Biochemist: How does an antibody grip a site where charged side chains lie beside small residues that offer little more than backbone? Our target is UPF0225 protein XC_4246 from Xanthomonas campestris.

Target sequence: MSPSTPTDPCPCGRAAGYAQCCGQYHAGAAAPDAETLMRARYSAYVRRNVDYLLASWHPSTRPAELALDEGGRTTWLGLNVQRAIATGADTAEVVFLARYRIGGGSAVRMTEHSRFVREDGHWYYLDAR

Starting antibody Fv: VH: QVQLQESGPGLVKPSETLSLTCTVSGFSHKKPNIHWVRQAPGKGLEWLGVILYNGDAYYNTPFTSRLTISVDTSKNQFSLKLSSVTAADTAVYYCARLKGMALAHWGQGTLVTVSS VL: EIVLTQSPDFQSVTPKEKVTITCRASQSVDNYLHWYQQKPDQSPKLLIKHAKTLESGIPSRFSGSGSGTDFTLTINSLEAEDAATYYCQQNYLLPYTFGQGTKLEIK

Backbone model:
Amino acid sequence: MSPSTPTDPCPCGRAAGYAQCCGQYHAGAAAPDAETLMRARYSAYVRRNVDYLLASWHPSTRPAELALDEGGRTTWLGLNVQRAIATGADTAEVVFLARYRIGGGSAVRMTEHSRFVREDGHWYYLDAR
Amino acid sequence: QVQLQESGPGLVKPSETLSLTCTVSGFSHKKPNIHWVRQAPGKGLEWLGVILYNGDAYYNTPFTSRLTISVDTSKNQFSLKLSSVTAADTAVYYCARLKGMALAHWGQGTLVTVSS
Amino acid sequence: EIVLTQSPDFQSVTPKEKVTITCRASQSVDNYLHWYQQKPDQSPKLLIKHAKTLESGIPSRFSGSGSGTDFTLTINSLEAEDAATYYCQQNYLLPYTFGQGTKLEIK
């Protein structure tokens, strides 16, 4: 309805444009569950939204600073969420496959098992197993 | 400590463009995203939009045709331009920033009066 | 967009009384409801975030409750400095929206 980048599909792979999908979370709307937060964080890596990555990181594991792709060499190729699992009332895990390429190199496949916690009603990324 | 400071002309003529700057200073907190909120005299608060540090902007629906929010990352300066102003655009304009997913940091605000 | 309706619009109160201000959302905002205090010629000041969490530096006489659509800000034992206008605000969805405000005056 009010996006500034209307032609971009959302990097997270859901069927909406970025502005109506992960862009709203980057702009400050609430991610309602851990899978949505994980997708929004993937999209933030793609768009180099450092502020969102740090804000959505649990304080106990948050790095002091985060440098993303300073040379612009990473090309993100896709995300496949394989499993999203509630592990408690306020805990969840998401298993996903991300694909990327550095420079002109071959595609790399990365599987991650991410943990998430909810505090004060907000989902945070905790760490990867 | 992060500080936000709005600046711009206090008086703008009808039909012209209102132009404001928000400057972010302090420890330079990691490429902030900046929200804009206004308040007409004696009235409530109205969210105008947000600019992400990467340049993407989101606007409240009534303003999509007249409002432009932007960022100059070399100066940590954020700009607001509102075109074709009328007396209804007379307000105090604030920039603000999220902390812990709530708008916790606000500038002091700057009054803009639209008058001939 | 999500409409927030506050009650009352205005209240004249005596020091040391308990004051309750309500905010009703037109649809669920979970706990993404925040309360602000604004004194004349000042910026809004965050009091309560996420319905119930007191912001650092805010006196303990302020408290928030509720979730979903019905929220309450309570001031236990009002002080003269609490005369101000109070706003609720949601950031569950864009656009962010504010309640119309509740003005408290001291008798």

Structural biologist: It has to replace the water around those groups with suitable partners. All structures and outcomes here are computed estimates, and none has been measured. Numbering is sequential along each chain, not by an antibody scheme.

Biochemist: What does light-chain H50K do?

Structural biologist: H50, in CDR-L2, rests against target H122 and hydrogen-bonds to it. The edit is expected to reduce affinity sharply. The complex can no longer be placed reliably, perhaps because a flexible, charged lysine cannot reproduce the ring's fit. The start remains the current lead.

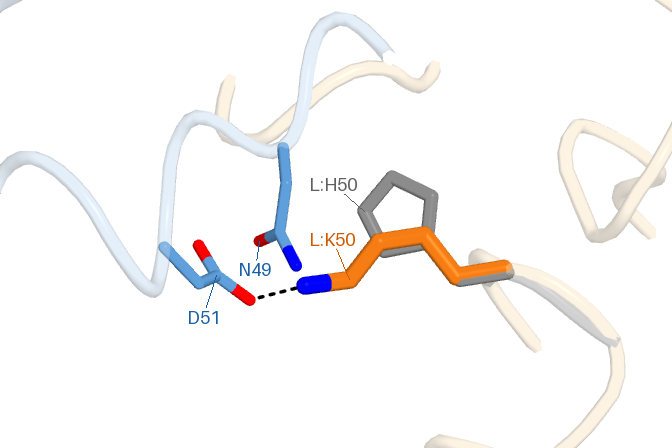
Light-chain H50K near target N49 and D51, with the old binder laid onto the new pose, the old side chain gray, the new orange and target residues blue. These views use one predicted model apiece and draw its polar contacts as dashes; the text counts only contacts that most of the models share.

Biochemist: And heavy-chain H35W?

Structural biologist: H35, in CDR-H1, just grazes target A27. This design scores far below the current lead and is dropped. No dependable pose emerges; tryptophan may be too bulky for the space.

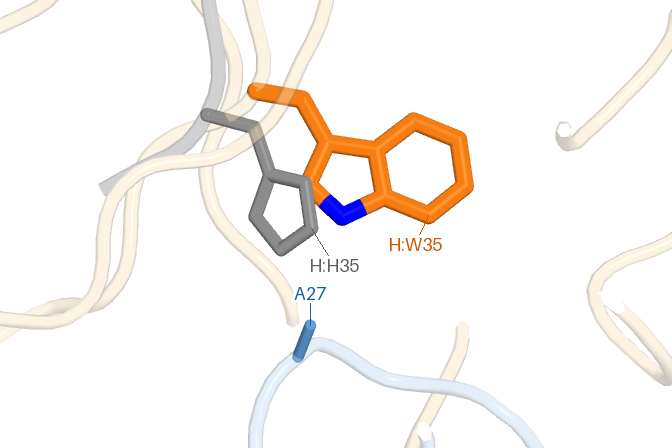
Heavy-chain H35W with target A27.

Biochemist: What about heavy-chain K31R with N54E?

Structural biologist: K31 in CDR-H1 brushes target D51, and N54 in CDR-H2 hardly reaches target R47. Predicted affinity increases greatly, making this the current lead. E54 forms a salt bridge with target R47. R31 lies against target R48 and V50 and hydrogen-bonds to the R48 backbone, despite their like charges. Both may help, but this design cannot separate them.

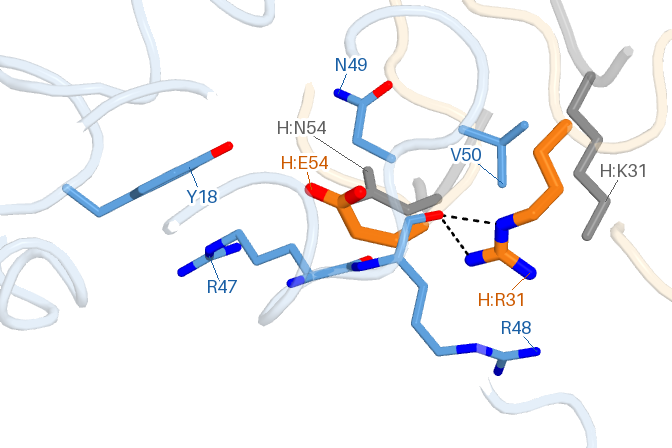
Heavy-chain K31R and N54E with target R47, R48 and V50.

Biochemist: Suppose we combine heavy-chain N33M and light-chain N31A.

Structural biologist: Heavy-chain N33 hydrogen-bonds to target N49 and D51, while light-chain N31, in CDR-L1, touches target G121. Predicted affinity is about the same, so neither edit stays. Methionine meets target H26 and alanine meets target D120, and that packing may offset the lost bonds.

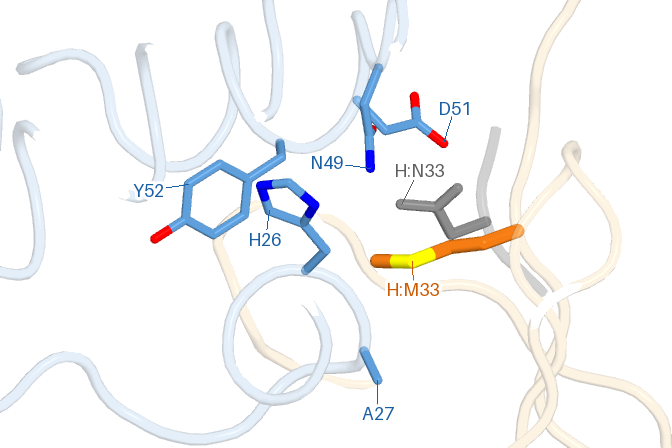
Heavy-chain N33M with target H26, N49 and D51.

Biochemist: How does heavy-chain G100D fare?

Structural biologist: G100, in CDR-H3, has no consistent target partner. The design scores level with the current lead and is set aside. Aspartate makes a salt bridge with target R62, but the cost of stripping water from both charges may cancel the gain.

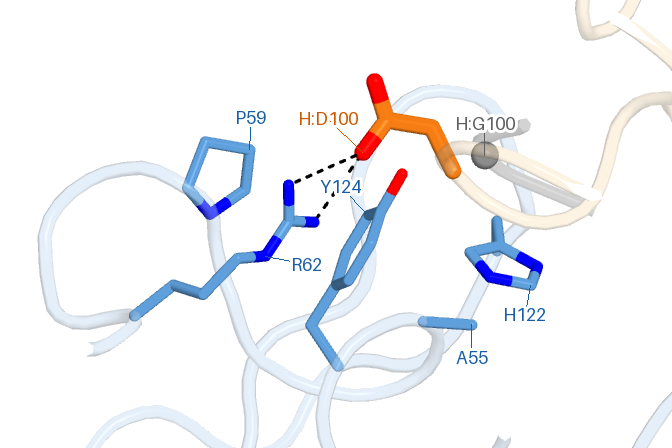
Heavy-chain G100D with target R62 and Y124.

Biochemist: And light-chain L94V?

Structural biologist: L94, in CDR-L3, contacts target M1 and A27. Predicted affinity hardly moves, and leucine stays. Valine sits against target A27, G28 and A29, apparently exchanging one small packing surface for a comparable one.

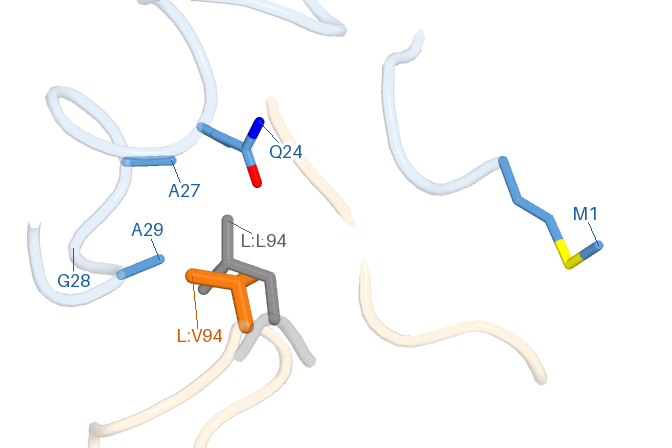
Light-chain L94V with target M1, A27, G28 and A29.

Biochemist: What happens with heavy-chain P32H and M101F?

Structural biologist: P32 in CDR-H1 skims target D51, and M101 in CDR-H3 leans on target G28 and H122. The pair performs about like the current lead in silico and is not kept. Histidine remains marginal, while phenylalanine reaches target A55, S56, H122 and Y124. Contacts lost elsewhere may balance that broader packing.

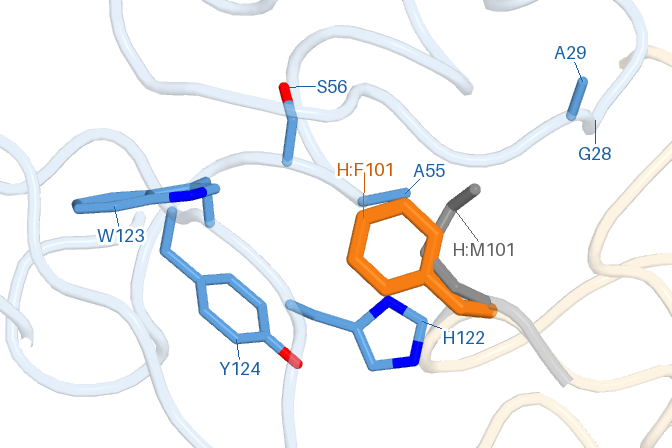
Heavy-chain M101F with target A55, S56, H122 and Y124.

Biochemist: What about heavy-chain Y58W?

Structural biologist: Y58, in CDR-H2, covers target M1, P3, A19, G23 and A27 and hydrogen-bonds to the G23 backbone. The design scores slightly above the current lead and replaces it. Tryptophan loses that bond and the P3 contact but retains the rest. Its broader ring may suit this patch of small residues.

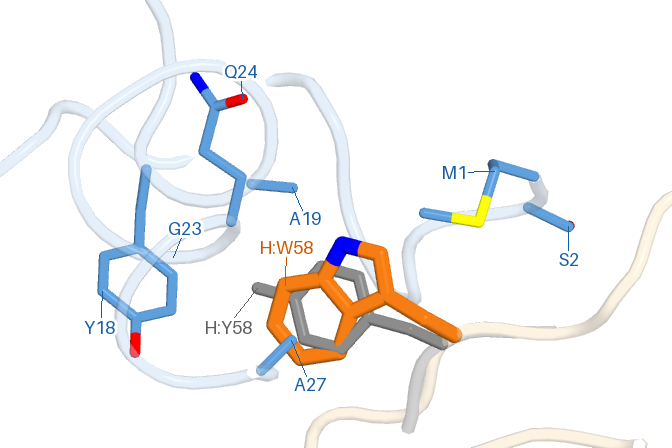
Heavy-chain Y58W with target M1, A19, G23 and A27.

Biochemist: And heavy-chain W58Y and G100D together with light-chain Y96M?

Structural biologist: W58 covers that patch, G100 has no steady partner, and light-chain Y96, in CDR-L3, touches target G28 and bonds to its backbone. Predicted affinity increases slightly, so all three edits carry forward. Y58 regains its bond to target G23, and D100 pairs with target R62. M96 still touches target G28, whose backbone now bonds to light-chain N91. Neither heavy-chain residue is favored alone in the earlier comparisons, so the gain may come from methionine or from the combination.

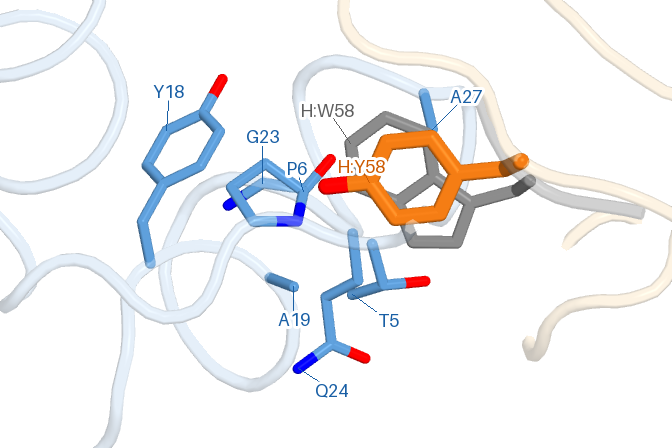
Heavy-chain W58Y with target A19, G23 and A27.

Biochemist: How do heavy-chain R31K and E54T compare?

Structural biologist: R31 contacts target R48 and V50 and bonds to the R48 backbone; E54 here only grazes target R47 and N49. The design underperforms in silico and is dropped. Lysine keeps just the V50 contact, and threonine rests on N49. Losing the backbone bond, or the negative charge near target R47, could be responsible.

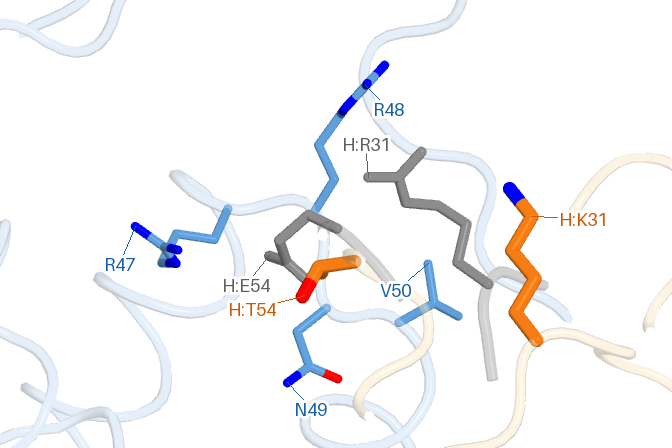
Heavy-chain R31K and E54T with target R47, R48, N49 and V50.

Biochemist: What about heavy-chain F27H with light-chain T53H?

Structural biologist: F27, in CDR-H1, makes no lasting target contact, and T53, in CDR-L2, hydrogen-bonds to target D120. Predicted affinity is essentially unchanged, and the current lead stands. Heavy-chain H27 is also unengaged and light-chain H53 preserves the bond, which probably explains the tie.

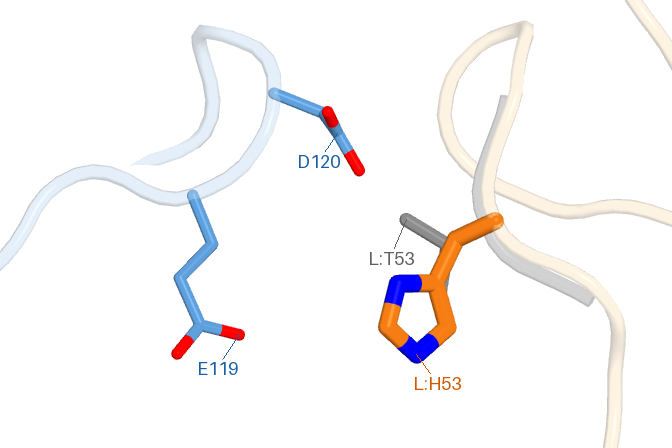
Light-chain T53H with target E119 and D120.

Biochemist: Take heavy-chain R31Y, Y59L and M101V.

Structural biologist: R31 engages target R48 and V50, Y59 in CDR-H2 has no regular partner, and M101 spans target G28, Y52, A55 and H122. These edits are expected to reduce affinity, and none is kept. Y31 touches target V50 and bonds to target E70 but loses R48. L59 makes a backbone bond with target S2, and V101 reaches only target H122. Either the lost R48 contact or valine's shorter reach might account for the decline.

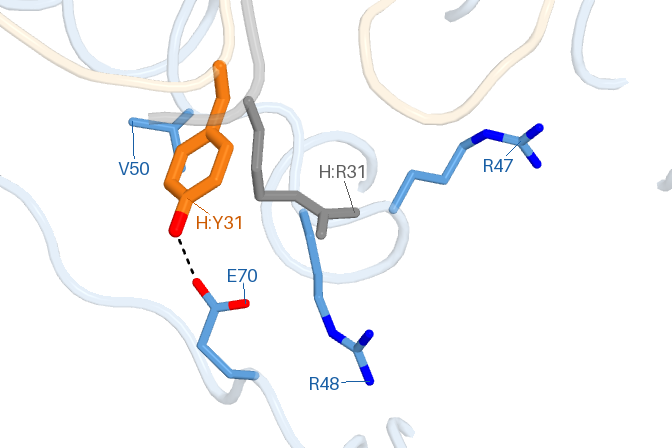
Heavy-chain R31Y with target R48, V50 and E70.

Biochemist: And heavy-chain K30E, R31Y and R97Y?

Structural biologist: K30, in CDR-H1, has no stable contact, R31 holds target R48 and V50, and R97, in CDR-H3, forms a salt bridge with target D51. Predicted affinity decreases, so the current lead stays. E30 finds no partner, and Y31 retains only V50. Y97 hydrogen-bonds to D51 without pairing its charge, and heavy-chain D100 loses its bridge to target R62. Poorer charge pairing is a plausible cause, though no edit is isolated.

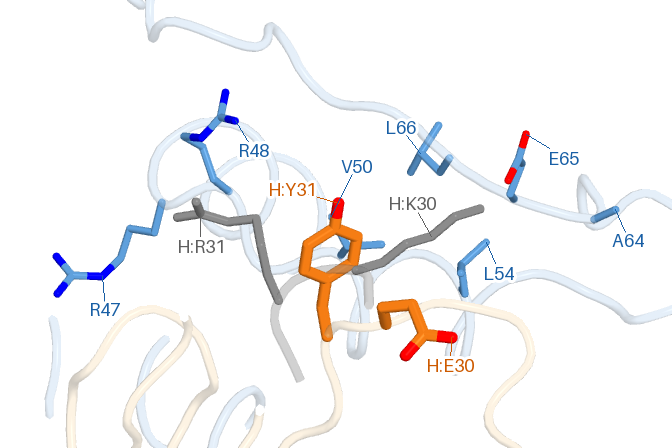
Heavy-chain R31Y and K30E with target R47, R48, V50 and L54.

Biochemist: What does light-chain T53E do?

Structural biologist: T53 hydrogen-bonds to target D120. The edit is expected to enhance affinity, and this becomes the current lead. Glutamate has no persistent target contact. Elsewhere, heavy-chain L52 gains packing against target Y18, G23 and A27, while some CDR-H1 hydrogen bonds disappear. The pose may shift, but the local contacts do not explain the gain.

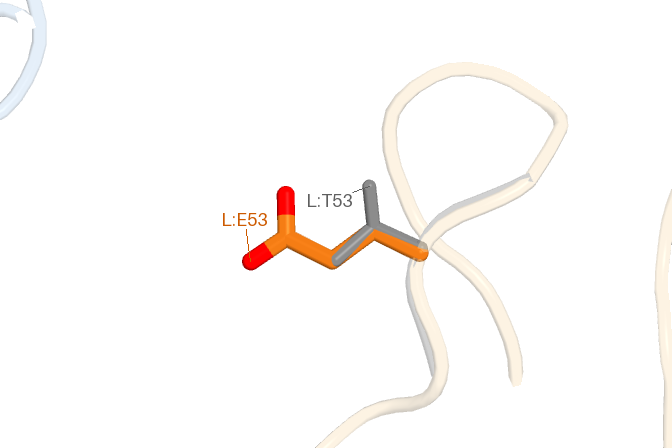
Light-chain T53E, with the old binder laid onto the new pose and no target residue close enough to draw.

Biochemist: And heavy-chain R31K alone?

Structural biologist: R31 now lies against target R48 and bonds to the backbone of target R47. The design scores about the same, so arginine stays. Lysine keeps the packing without the bond, suggesting that the bond is dispensable. That points toward heavy-chain position 54 in the earlier paired edits, although the backgrounds differ.

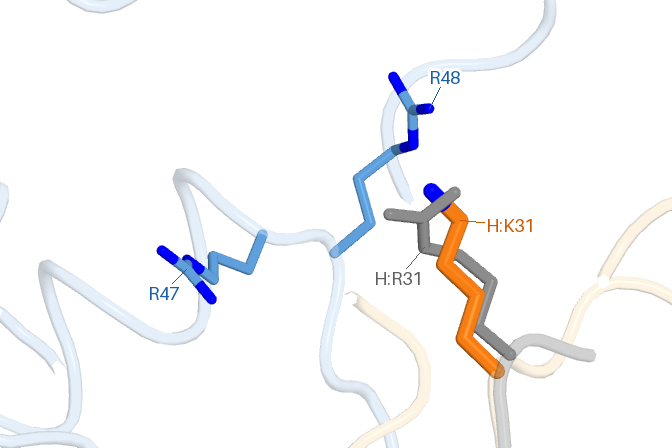
Heavy-chain R31K with target R47 and R48.

Biochemist: Which design ranks highest overall?

Structural biologist: The one carrying heavy-chain K31R, N54E and G100D with light-chain T53E and Y96M. It scores far above the start, with a confidently modelled interface.

Its sequence: VH: QVQLQESGPGLVKPSETLSLTCTVSGFSHKRPNIHWVRQAPGKGLEWLGVILYEGDAYYNTPFTSRLTISVDTSKNQFSLKLSSVTAADTAVYYCARLKDMALAHWGQGTLVTVSS VL: EIVLTQSPDFQSVTPKEKVTITCRASQSVDNYLHWYQQKPDQSPKLLIKHAKELESGIPSRFSGSGSGTDFTLTINSLEAEDAATYYCQQNYLLPMTFGQGTKLEIK

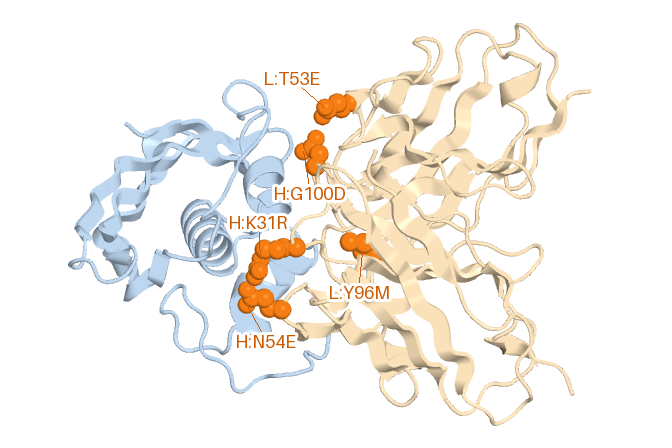
The whole final complex, with the target pale blue, the binder pale orange and side chains that differ from the start as orange spheres.

Biochemist: So what does this target want from a binder?

Structural biologist: The predictions favor complementary charges around close packing. On the heavy chain, acidic E54 and D56 face target R47, and basic R97 faces target D51. Heavy-chain D100 pairs with target R62, though it adds little alone. Heavy-chain position 31 accepts arginine or lysine alongside target R48.

Heavy-chain L52 and an aromatic residue at 58 cover target G23 and A27, while heavy-chain 101 appears to suit a large nonpolar side chain. Light-chain Y32 and H50 set their rings against target H122, and CDR-L3 bonds to the backbone at target G28 and A30. Glutamate is favored at light-chain 53, for unclear reasons.

The predictions argue most strongly against lysine at light-chain 50 and tryptophan at heavy-chain 35. Less certainly, because those edits come in groups, they disfavor heavy-chain tyrosine at 31 or 97, threonine at 54 and valine at 101.